Biochemist: The target is a BrnT family toxin from Polynucleobacter tropicus: MDFEWDLAKSNACRNSRNFDFAYVIAIFVDPTLLVEHDQRWDYGEERFRALGIVEGKVYVVVFTRRDKAIRIISARRANGMEVKRYEKNSSSQR

The starting antibody Fv is: VH: EVQLVESGGGLVKPGGSLRLSCAASGYNIENYAVHWVRQAPGKGLEWIGYILDFLGKTHYNEKFKTRFTISVDKAKNSAYLQMNSLRAEDTAVYYCTRLSRGKTLTMYWGQGTLVTVSS VL: DIQMTQSPSSLSASVGDRVTITCRASEDINNDLAWYQQKPGKVPKLLIYDATSLKTGVPSRFSGTGSGTDYTLTISSLQPEDVATYFCQQLFDYPWTFGQGTKLEIK

Computed backbone of the complex, before any changes:
Amino acid sequence: MDFEWDLAKSNACRNSRNFDFAYVIAIFVDPTLLVEHDQRWDYGEERFRALGIVEGKVYVVVFTRRDKAIRIISARRANGMEVKRYEKNSSSQR
Amino acid sequence: EVQLVESGGGLVKPGGSLRLSCAASGYNIENYAVHWVRQAPGKGLEWIGYILDFLGKTHYNEKFKTRFTISVDKAKNSAYLQMNSLRAEDTAVYYCTRLSRGKTLTMYWGQGTLVTVSS
Amino acid sequence: DIQMTQSPSSLSASVGDRVTITCRASEDINNDLAWYQQKPGKVPKLLIYDATSLKTGVPSRFSGTGSGTDYTLTISSLQPEDVATYFCQQLFDYPWTFGQGTKLEIK
């Protein structure tokens, strides 16, 4: 599974949120990753939204399918409602 | 143009198995989630689950996850619903759908395929 | 699971009438609600998404309102071609769940 992203966006995330995209792509090995459809922008590609866990914390990652890679668009910590939704769906996906 | 066509429905005895097909055209099925939904005669709709093939990700309604399996064959640009241990309550029209959220919500439905589970 | 309860189960109205169908979620679904029309022998057709947004090509006599747990589909002036069963669906959380449907008939 190959990943790509805009380095400037990853650096902005690191500077403002104390993690970068290279760290957060670990959610994609989460066996109970919660994936939702997101808006298709005028890029010709559909966007996806994923809630996943890394080192005990739930993150929200927006990504697209580009060629054979997964392109990370943005990342942040999940809020309380999102954590509850992730946890509920985590138990049902086991 | 995007089209989905279900097939493989029919009459099956309780305890039997059946595999439904969903042939996609106008796009590459591996790049979008494919959902399965069913509708019992005269009843409402029930979500079964989805597959997003490029991630290898599936998510099932807990009600079905022990008996039903969703898969994709990208060479045939098709999704499948494998149904095992069928019961009379599984009698329904089965639809595959593609749902895309964007600035609007876009939905594509197949025509449905009828599964009848009866002795 | 989020339960969706529609009311009424059926109704009969005259051409030109204002028709209201309600859908209640067992918990807040943050307006992530769709309305569908299904005619006999046909697949469901999306009318409204995100509780209030009218799908392109759907007549303007259809509208959606509501928030939180309570949502309403309104047909401002019923037409003969509106005979169908109407369903709501929440898309907020898995499993996605649907209302049981409202069968609309013309008197």
């Amino acid at each position: 599974m190959d990943f790509e992203w805009d380095l400037a966006k990853s650096n902005a995330c690191r500077n403002s949120r104390n993690f970068d995209f290279a760290y957060v792509i670990a959610i994609f090995v989460d066996p109970t990753l919660l994936v939702e459809h997101d808006q298709r922008w005028d890029y010709g590609e559909e966007r996806f939204r994923a809630l996943g866990i890394v080192e005990g914390k739930v993150y929200v990652v927006v990504f697209t399918r580009r060629d054979k890679a997964i392109r990370i668009i943005s990342a942040r910590r999940a809020n309380g409602m999102e954590v509850k939704r992730y946890e509920k769906n985590s138990s049902s996906q086991r | 143009e995007v089209q989905l066509v279900e097939s493989g429905g029919g009459l099956v005895k309780p305890g039997g198995s059946l595999r439904l097909s969903c042939a996609a055209s106008g796009y590459n099925i591996e790049n979008y989630a494919v959902h399965w939904v069913r509708q019992a005669p005269g009843k409402g709709l029930e979500w079964i689950g989805y597959i997003l093939d490029f991630l290898g990700k599936t998510h099932y309604n807990e009600k079905f996850k022990t008996r039903f399996t969703i898969s994709v064959d990208k060479a045939k640009n098709s999704a499948y619903l494998q149904m095992n241990s069928l019961r009379a309550e599984d009698t329904a029209v089965y639809y595959c759908t593609r749902l895309s959220r964007g600035k609007t919500l876009t939905m594509y439905w197949g025509q449905g395929t009828l599964v009848t589970v009866s002795s | 699971d989020i339960q969706m309860t529609q009311s009424p189960s059926s109704l009969s109205a005259s051409v030109g009438d204002r028709v209201t169908i309600t859908c209640r979620a067992s918990e807040d679904i943050n307006n992530d609600l769709a309305w569908y029309q299904q005619k006999p022998g046909k697949v469901p057709k999306l009318l409204i998404y995100d509780a209030t947004s009218l799908k392109t090509g759907v007549p303007s006599r259809f509208s959606g309102t509501g928030s939180g747990t309570d949502y309403t589909l309104t047909i401002s002036s019923l037409q003969p071609e509106d005979v169908a069963t109407y369903f709501c669906q929440q898309l907020f959380d898995y499993p996605w769940t649907f209302g049981q449907g409202t069968k609309l008939e013309i008197k």

Structural biologist: Every structure and binding outcome here comes from computation rather than experiment.

Biochemist: With each chain numbered sequentially, how should heavy L52F+H59Y+R101Y compare with the starting template?

Structural biologist: Binding is likely much impaired. In the template, heavy L52 rests on target F48, heavy H59 on target N89 and Q93, and heavy R101 on target H37. The variant has no reliable placement, so the new rings' contacts are unknown.

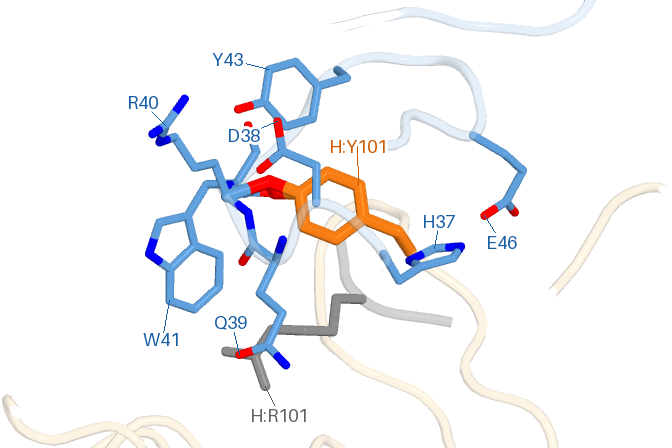
Heavy R101Y, old side chain gray and new orange, with target H37, Q39 and E46 in blue. Dashes in these pictures mark polar contacts in a single prediction; some don't hold up in repeat predictions, and the text doesn't count them.

Biochemist: Does heavy L55R+R98K+G102L retain less affinity than the template?

Structural biologist: Yes, far less is predicted, and its pose is uncertain. Heavy R98 and G102 have no steady partners, but heavy L55 sits among target M1, F28, V35, F63 and I70. That hydrophobic patch probably resists a charged arginine.

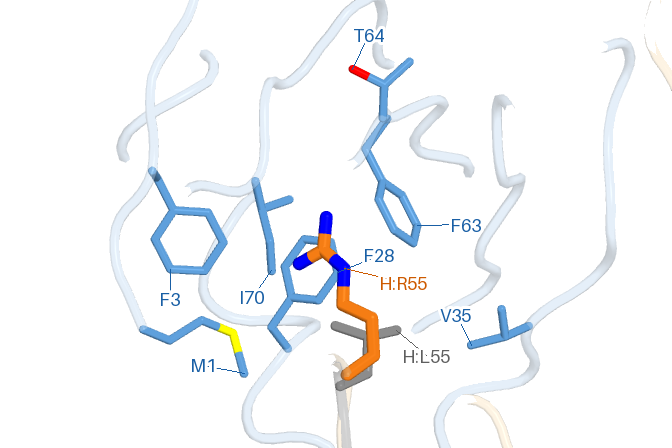
Heavy L55R, overlaid on the template pose, with target F28, V35 and F63.

Biochemist: Would heavy L55W+L99Y+G102S be preferred?

Structural biologist: No, the predictions strongly favor the template, where heavy L99 only grazes target H37 and E46. Tryptophan may be too bulky for heavy L55's patch, but without a dependable pose, the cause stays open.

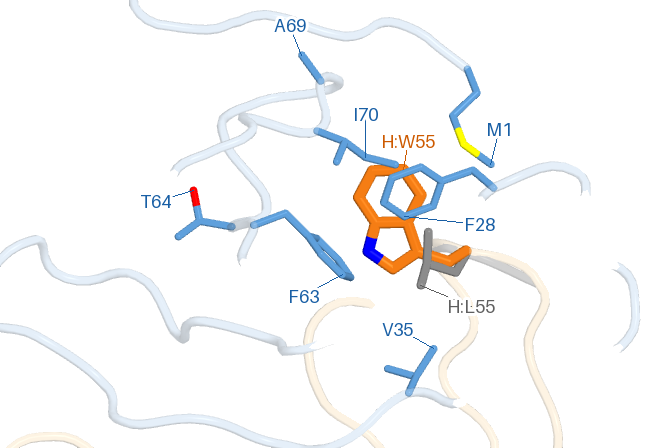
Heavy L55W, overlaid on the template pose, with target F28, F63 and I70.

Biochemist: True or false: heavy L52V+F54W+L55M would outperform the template.

Structural biologist: False, it is predicted to fall far short. Heavy V52 keeps target F48, and heavy W54 keeps phenylalanine's partners, target F48, F63, R65 and I70. Heavy M55, however, loses target M1 and I70. Shape seems to matter here alongside hydrophobicity.

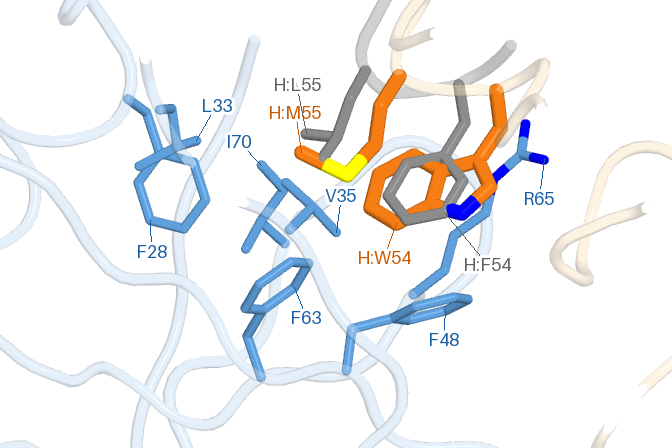
Heavy F54W+L55M with target F28, F48, F63 and I70.

Biochemist: How does heavy F54L+R98F with light Y94H alter the interaction?

Structural biologist: It is predicted to weaken sharply, with no trustworthy pose. Light Y94 lies against target L34 and hydrogen-bonds to target V35's backbone. A shorter histidine might not reach, while leucine removes heavy F54's ring from its aromatic neighbors.

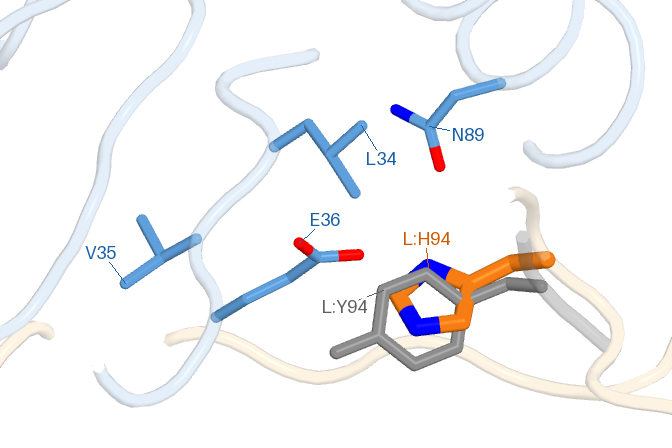
Light Y94H with target L34, V35 and N89.

Biochemist: What is expected of heavy L52G+R101M with light Y94R?

Structural biologist: Likely much poorer binding, and the placement is unresolved. Glycine removes the heavy-chain side chain touching target F48, and flexible arginine may be a poor substitute for light Y94's ring against target L34.

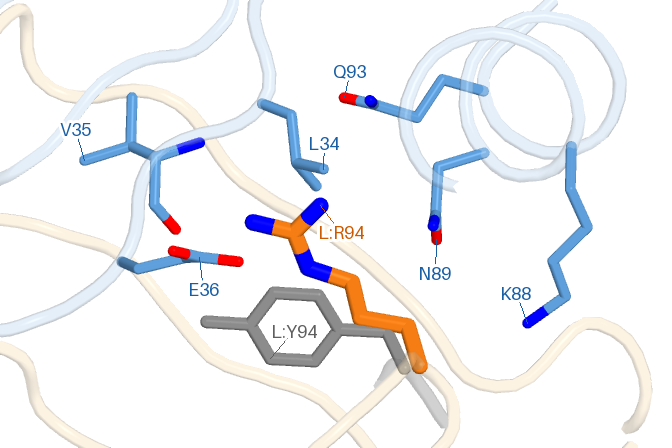
Light Y94R, overlaid on the template pose, with target L34, V35 and K88.

Biochemist: Does heavy Y32N+H35T+F54W retain less affinity?

Structural biologist: Yes, much less in the prediction. Heavy N32 loses most of tyrosine's packing against target E46, and heavy T35 loses a faint touch on target H37. Heavy W54 keeps its partners, but heavy L55 loses target F28 and I70, perhaps displaced by the larger ring.

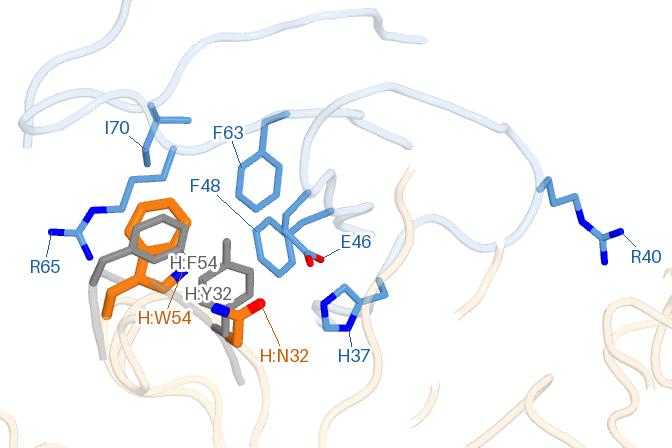
Heavy F54W+Y32N with target E46, F48, F63 and R65.

Biochemist: Would heavy F54L+L55I+S100T be preferred?

Structural biologist: No, the template is expected to bind far better. Heavy S100 hydrogen-bonds to target E46. Threonine keeps a hydroxyl and the other replacements stay hydrophobic, so altered shape may be responsible, though no reliable pose confirms that.

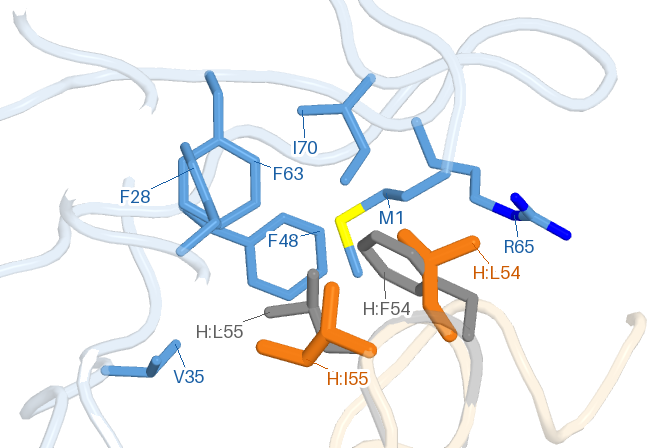
Heavy L55I+F54L, overlaid on the template pose, with target F28, F48 and F63.

Biochemist: True or false: heavy R98N+R101N+G102S would outperform the template.

Structural biologist: True, it is predicted to bind better and becomes the template. Heavy N101 keeps arginine's packing against target H37 and adds a hydrogen bond to it through its own backbone. Heavy S102 touches and hydrogen-bonds to target D42, where glycine had no steady partner. Heavy position 98 still has none. The added polar contacts plausibly help, but no mutation is isolated.

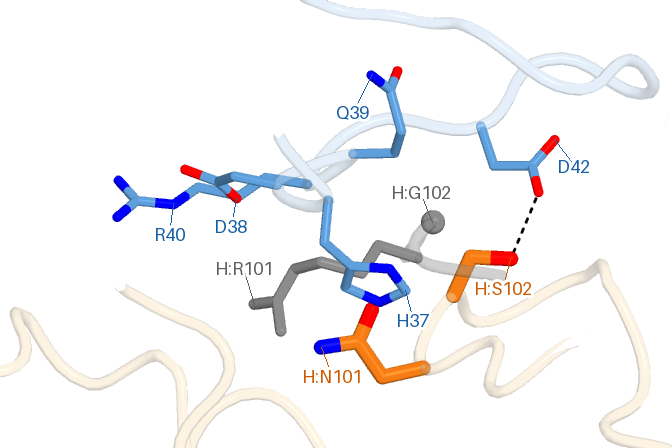
Heavy R101N+G102S with target H37, Q39 and D42.

Biochemist: How does heavy Y50R+L99M+S102I alter the interaction?

Structural biologist: The modelled interaction is greatly diminished. Heavy I102 trades serine's hydrogen bond to target D42 for packing on target W41, and heavy M99 remains marginal. Heavy R50 bonds to the backbone of target V35, which tyrosine only brushes in this template, but heavy K57 loses its bonds to target L33 and Q93. The polar losses may outweigh the gains.

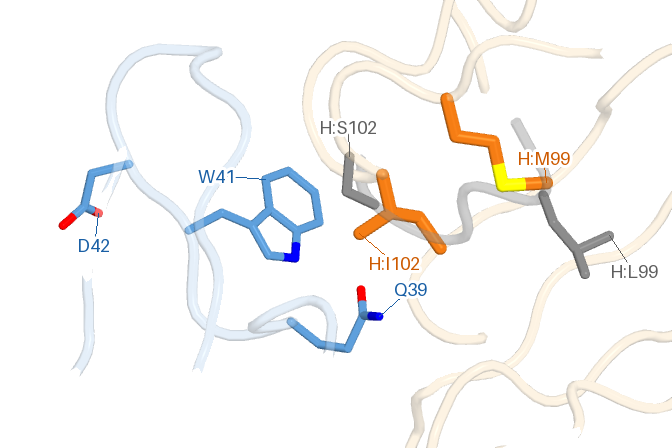
Heavy S102I+L99M with target Q39, W41 and D42.

Biochemist: What is expected of heavy L52M+L99Y with light D32R?

Structural biologist: Likely improved binding, so this becomes the template. Heavy M52 reaches target V35 as well as F48. Heavy Y99 packs against target H37, which leucine only grazed, and its backbone bonds to target Q39. Fuller packing may explain the gain. Light R32 newly contacts target R40, although the positive charges of target R40 and R49 make its contribution uncertain. Heavy L99Y and G102S are now both carried forward, casting suspicion on heavy L55W in their earlier combination.

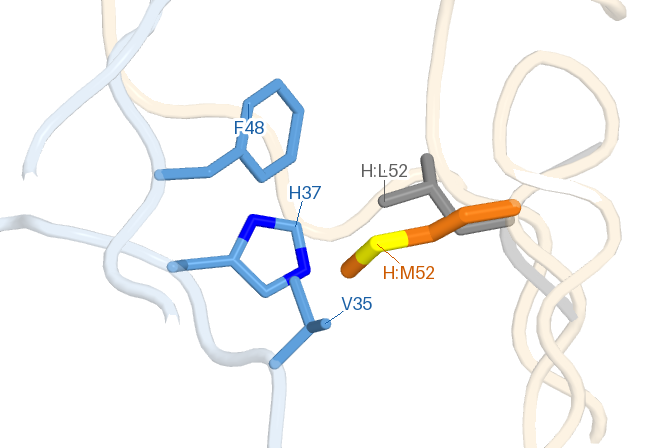
Heavy L52M with target V35, H37 and F48.

Biochemist: Does heavy K57T+Y99A with light Y49H retain less affinity?

Structural biologist: Yes, far less is predicted. Heavy T57 loses lysine's hydrogen bonds to target Q93 and the target L33 backbone. Heavy A99 scarcely reaches target H37, and light H49 loses a slight contact with target Q39. The shorter side chains probably cannot span these gaps.

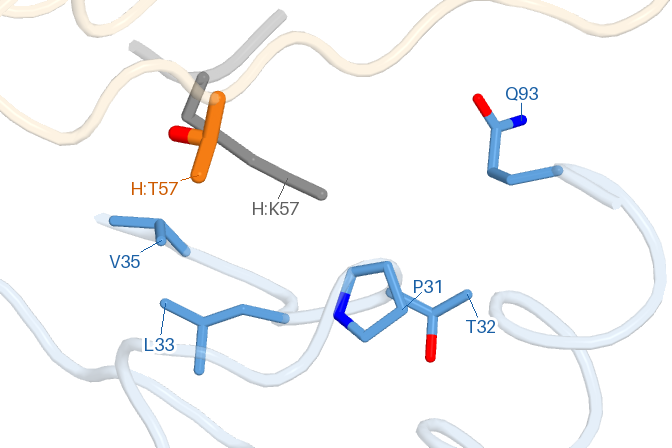
Heavy K57T with target L33, V35 and Q93.

Biochemist: Would heavy N98G+S100G with light Y49L be preferred?

Structural biologist: No, the template's computed binding is far better. Heavy G100 lacks serine's hydrogen bond to target E46, and the other two positions lose faint contacts. Heavy Y99 and K103 also lose backbone bonds to target Q39 and G44, respectively, suggesting that two glycines loosen heavy CDR3.

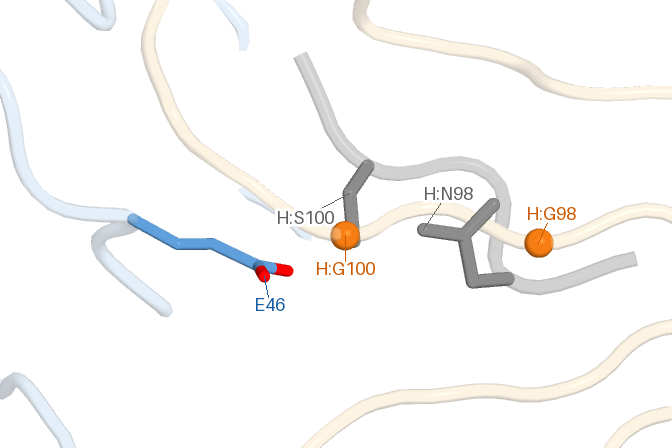
Heavy S100G+N98G with target E46.

Biochemist: True or false: light L91F+D93G+W96F would outperform the template.

Structural biologist: False, it is expected to underperform badly. Light D93 packs against target R85, forms a salt bridge with target K88 and hydrogen-bonds to target N89. Glycine gives up all that, and light F96 loses tryptophan's contact with target H37. A new bond from light F91's backbone to target R85 apparently cannot compensate.

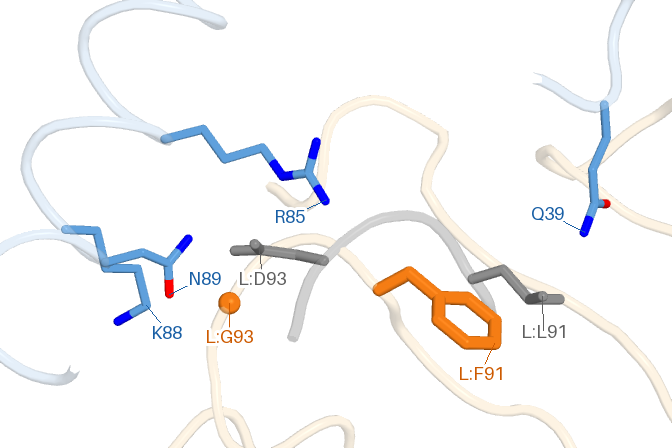
Light D93G+L91F with target R85, K88 and N89.

Biochemist: How does heavy N31E+S100A with light L91M alter the interaction?

Structural biologist: It is predicted to weaken greatly. Heavy E31 still touches target R65 but loses asparagine's hydrogen bond and gains no salt bridge, despite the opposite charges. Heavy A100 loses the bond to target E46, again suggesting that the hydroxyl matters. Light M91, like leucine, only skims target Q39.

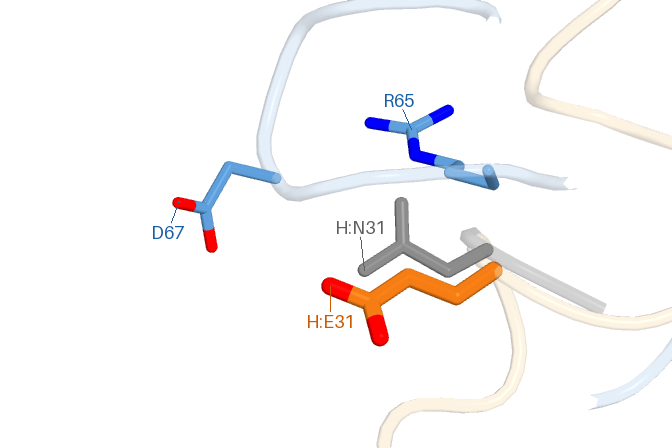
Heavy N31E with target R65 and D67.

Biochemist: What is expected of heavy F54P+N98S with light L91M?

Structural biologist: Likely severe impairment, with no dependable pose. Heavy N98 and light L91 hardly contact the target, so proline is the likelier cause: it removes the ring against target F48 and F63 and may distort heavy CDR2.

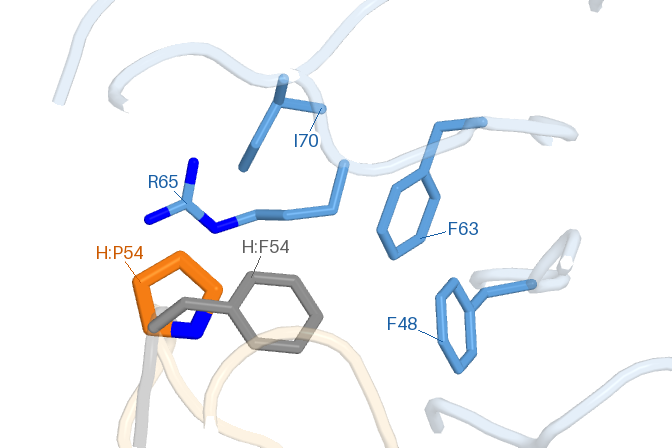
Heavy F54P with target F48, F63, R65 and I70.

Biochemist: Does heavy Y50E+T104S with light Y94N retain less affinity?

Structural biologist: Yes, much less is expected. Both template tyrosines hydrogen-bond to target V35's backbone, and heavy T104 bonds to target G44's. Shorter replacements for the tyrosines may fall out of reach, though the variant cannot be placed reliably.

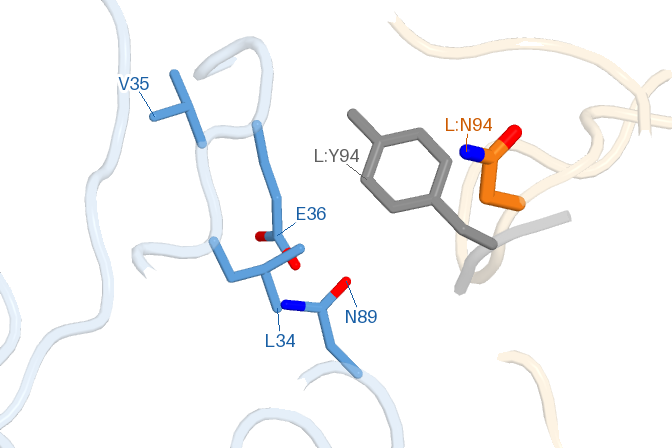
Light Y94N with target L34, V35 and E36.

Biochemist: Would heavy Y99S+S100D with light D93N be preferred?

Structural biologist: No, the predictions favor the template by a wide margin. The pose is unresolved, but chemistry suggests liabilities: heavy S99 offers target H37 no ring, heavy D100 could repel target E46, and light N93 lacks the charge to pair with target K88.

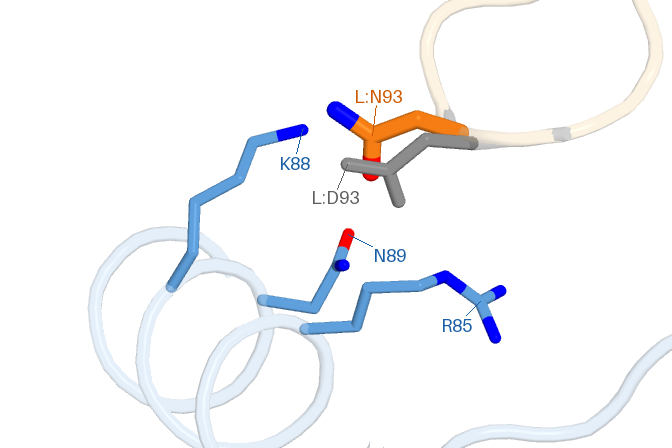
Light D93N, overlaid on the template pose, with target R85, K88 and N89.

Biochemist: Which design comes out best overall?

Structural biologist: Heavy L52M+R98N+L99Y+R101N+G102S with light D32R, which is predicted to bind far better than the start. In its confidently modelled interface, heavy N101 now rests on target Q39, and heavy S102 on target E45 and E46, bonding to the latter's backbone.

Its sequence is: VH: EVQLVESGGGLVKPGGSLRLSCAASGYNIENYAVHWVRQAPGKGLEWIGYIMDFLGKTHYNEKFKTRFTISVDKAKNSAYLQMNSLRAEDTAVYYCTNYSNSKTLTMYWGQGTLVTVSS VL: DIQMTQSPSSLSASVGDRVTITCRASEDINNRLAWYQQKPGKVPKLLIYDATSLKTGVPSRFSGTGSGTDYTLTISSLQPEDVATYFCQQLFDYPWTFGQGTKLEIK

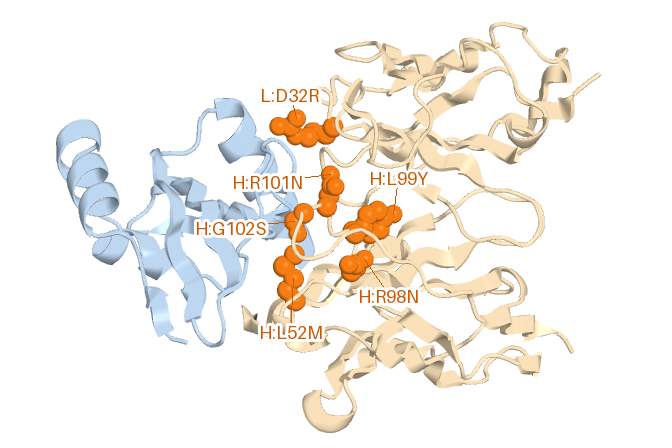
The final complex, target pale blue and binder pale orange, with side chains that differ from the start as orange spheres.

Biochemist: What does this target want from a binder?

Structural biologist: The predictions favor closely fitted hydrophobic side chains, heavy M52, F54 and L55, over target F28, V35, F48 and F63. They favor aromatics at heavy 99 and light 96 against target H37, and tyrosines at heavy 50 and light 94 reaching target V35's backbone.

Around these, they favor specific polar partners: heavy N31 for target R65, heavy K57 for target L33 and Q93, small hydroxyls at heavy 100 and 102 for target E46, heavy K103 and T104 along target G44's backbone, and acidic light D93 for target K88.

They disfavor charge or extra bulk at heavy 55, replacing heavy F54 or light Y94, and stripping away those polar groups. Because the mutations came in groups, each single-position preference remains an inference.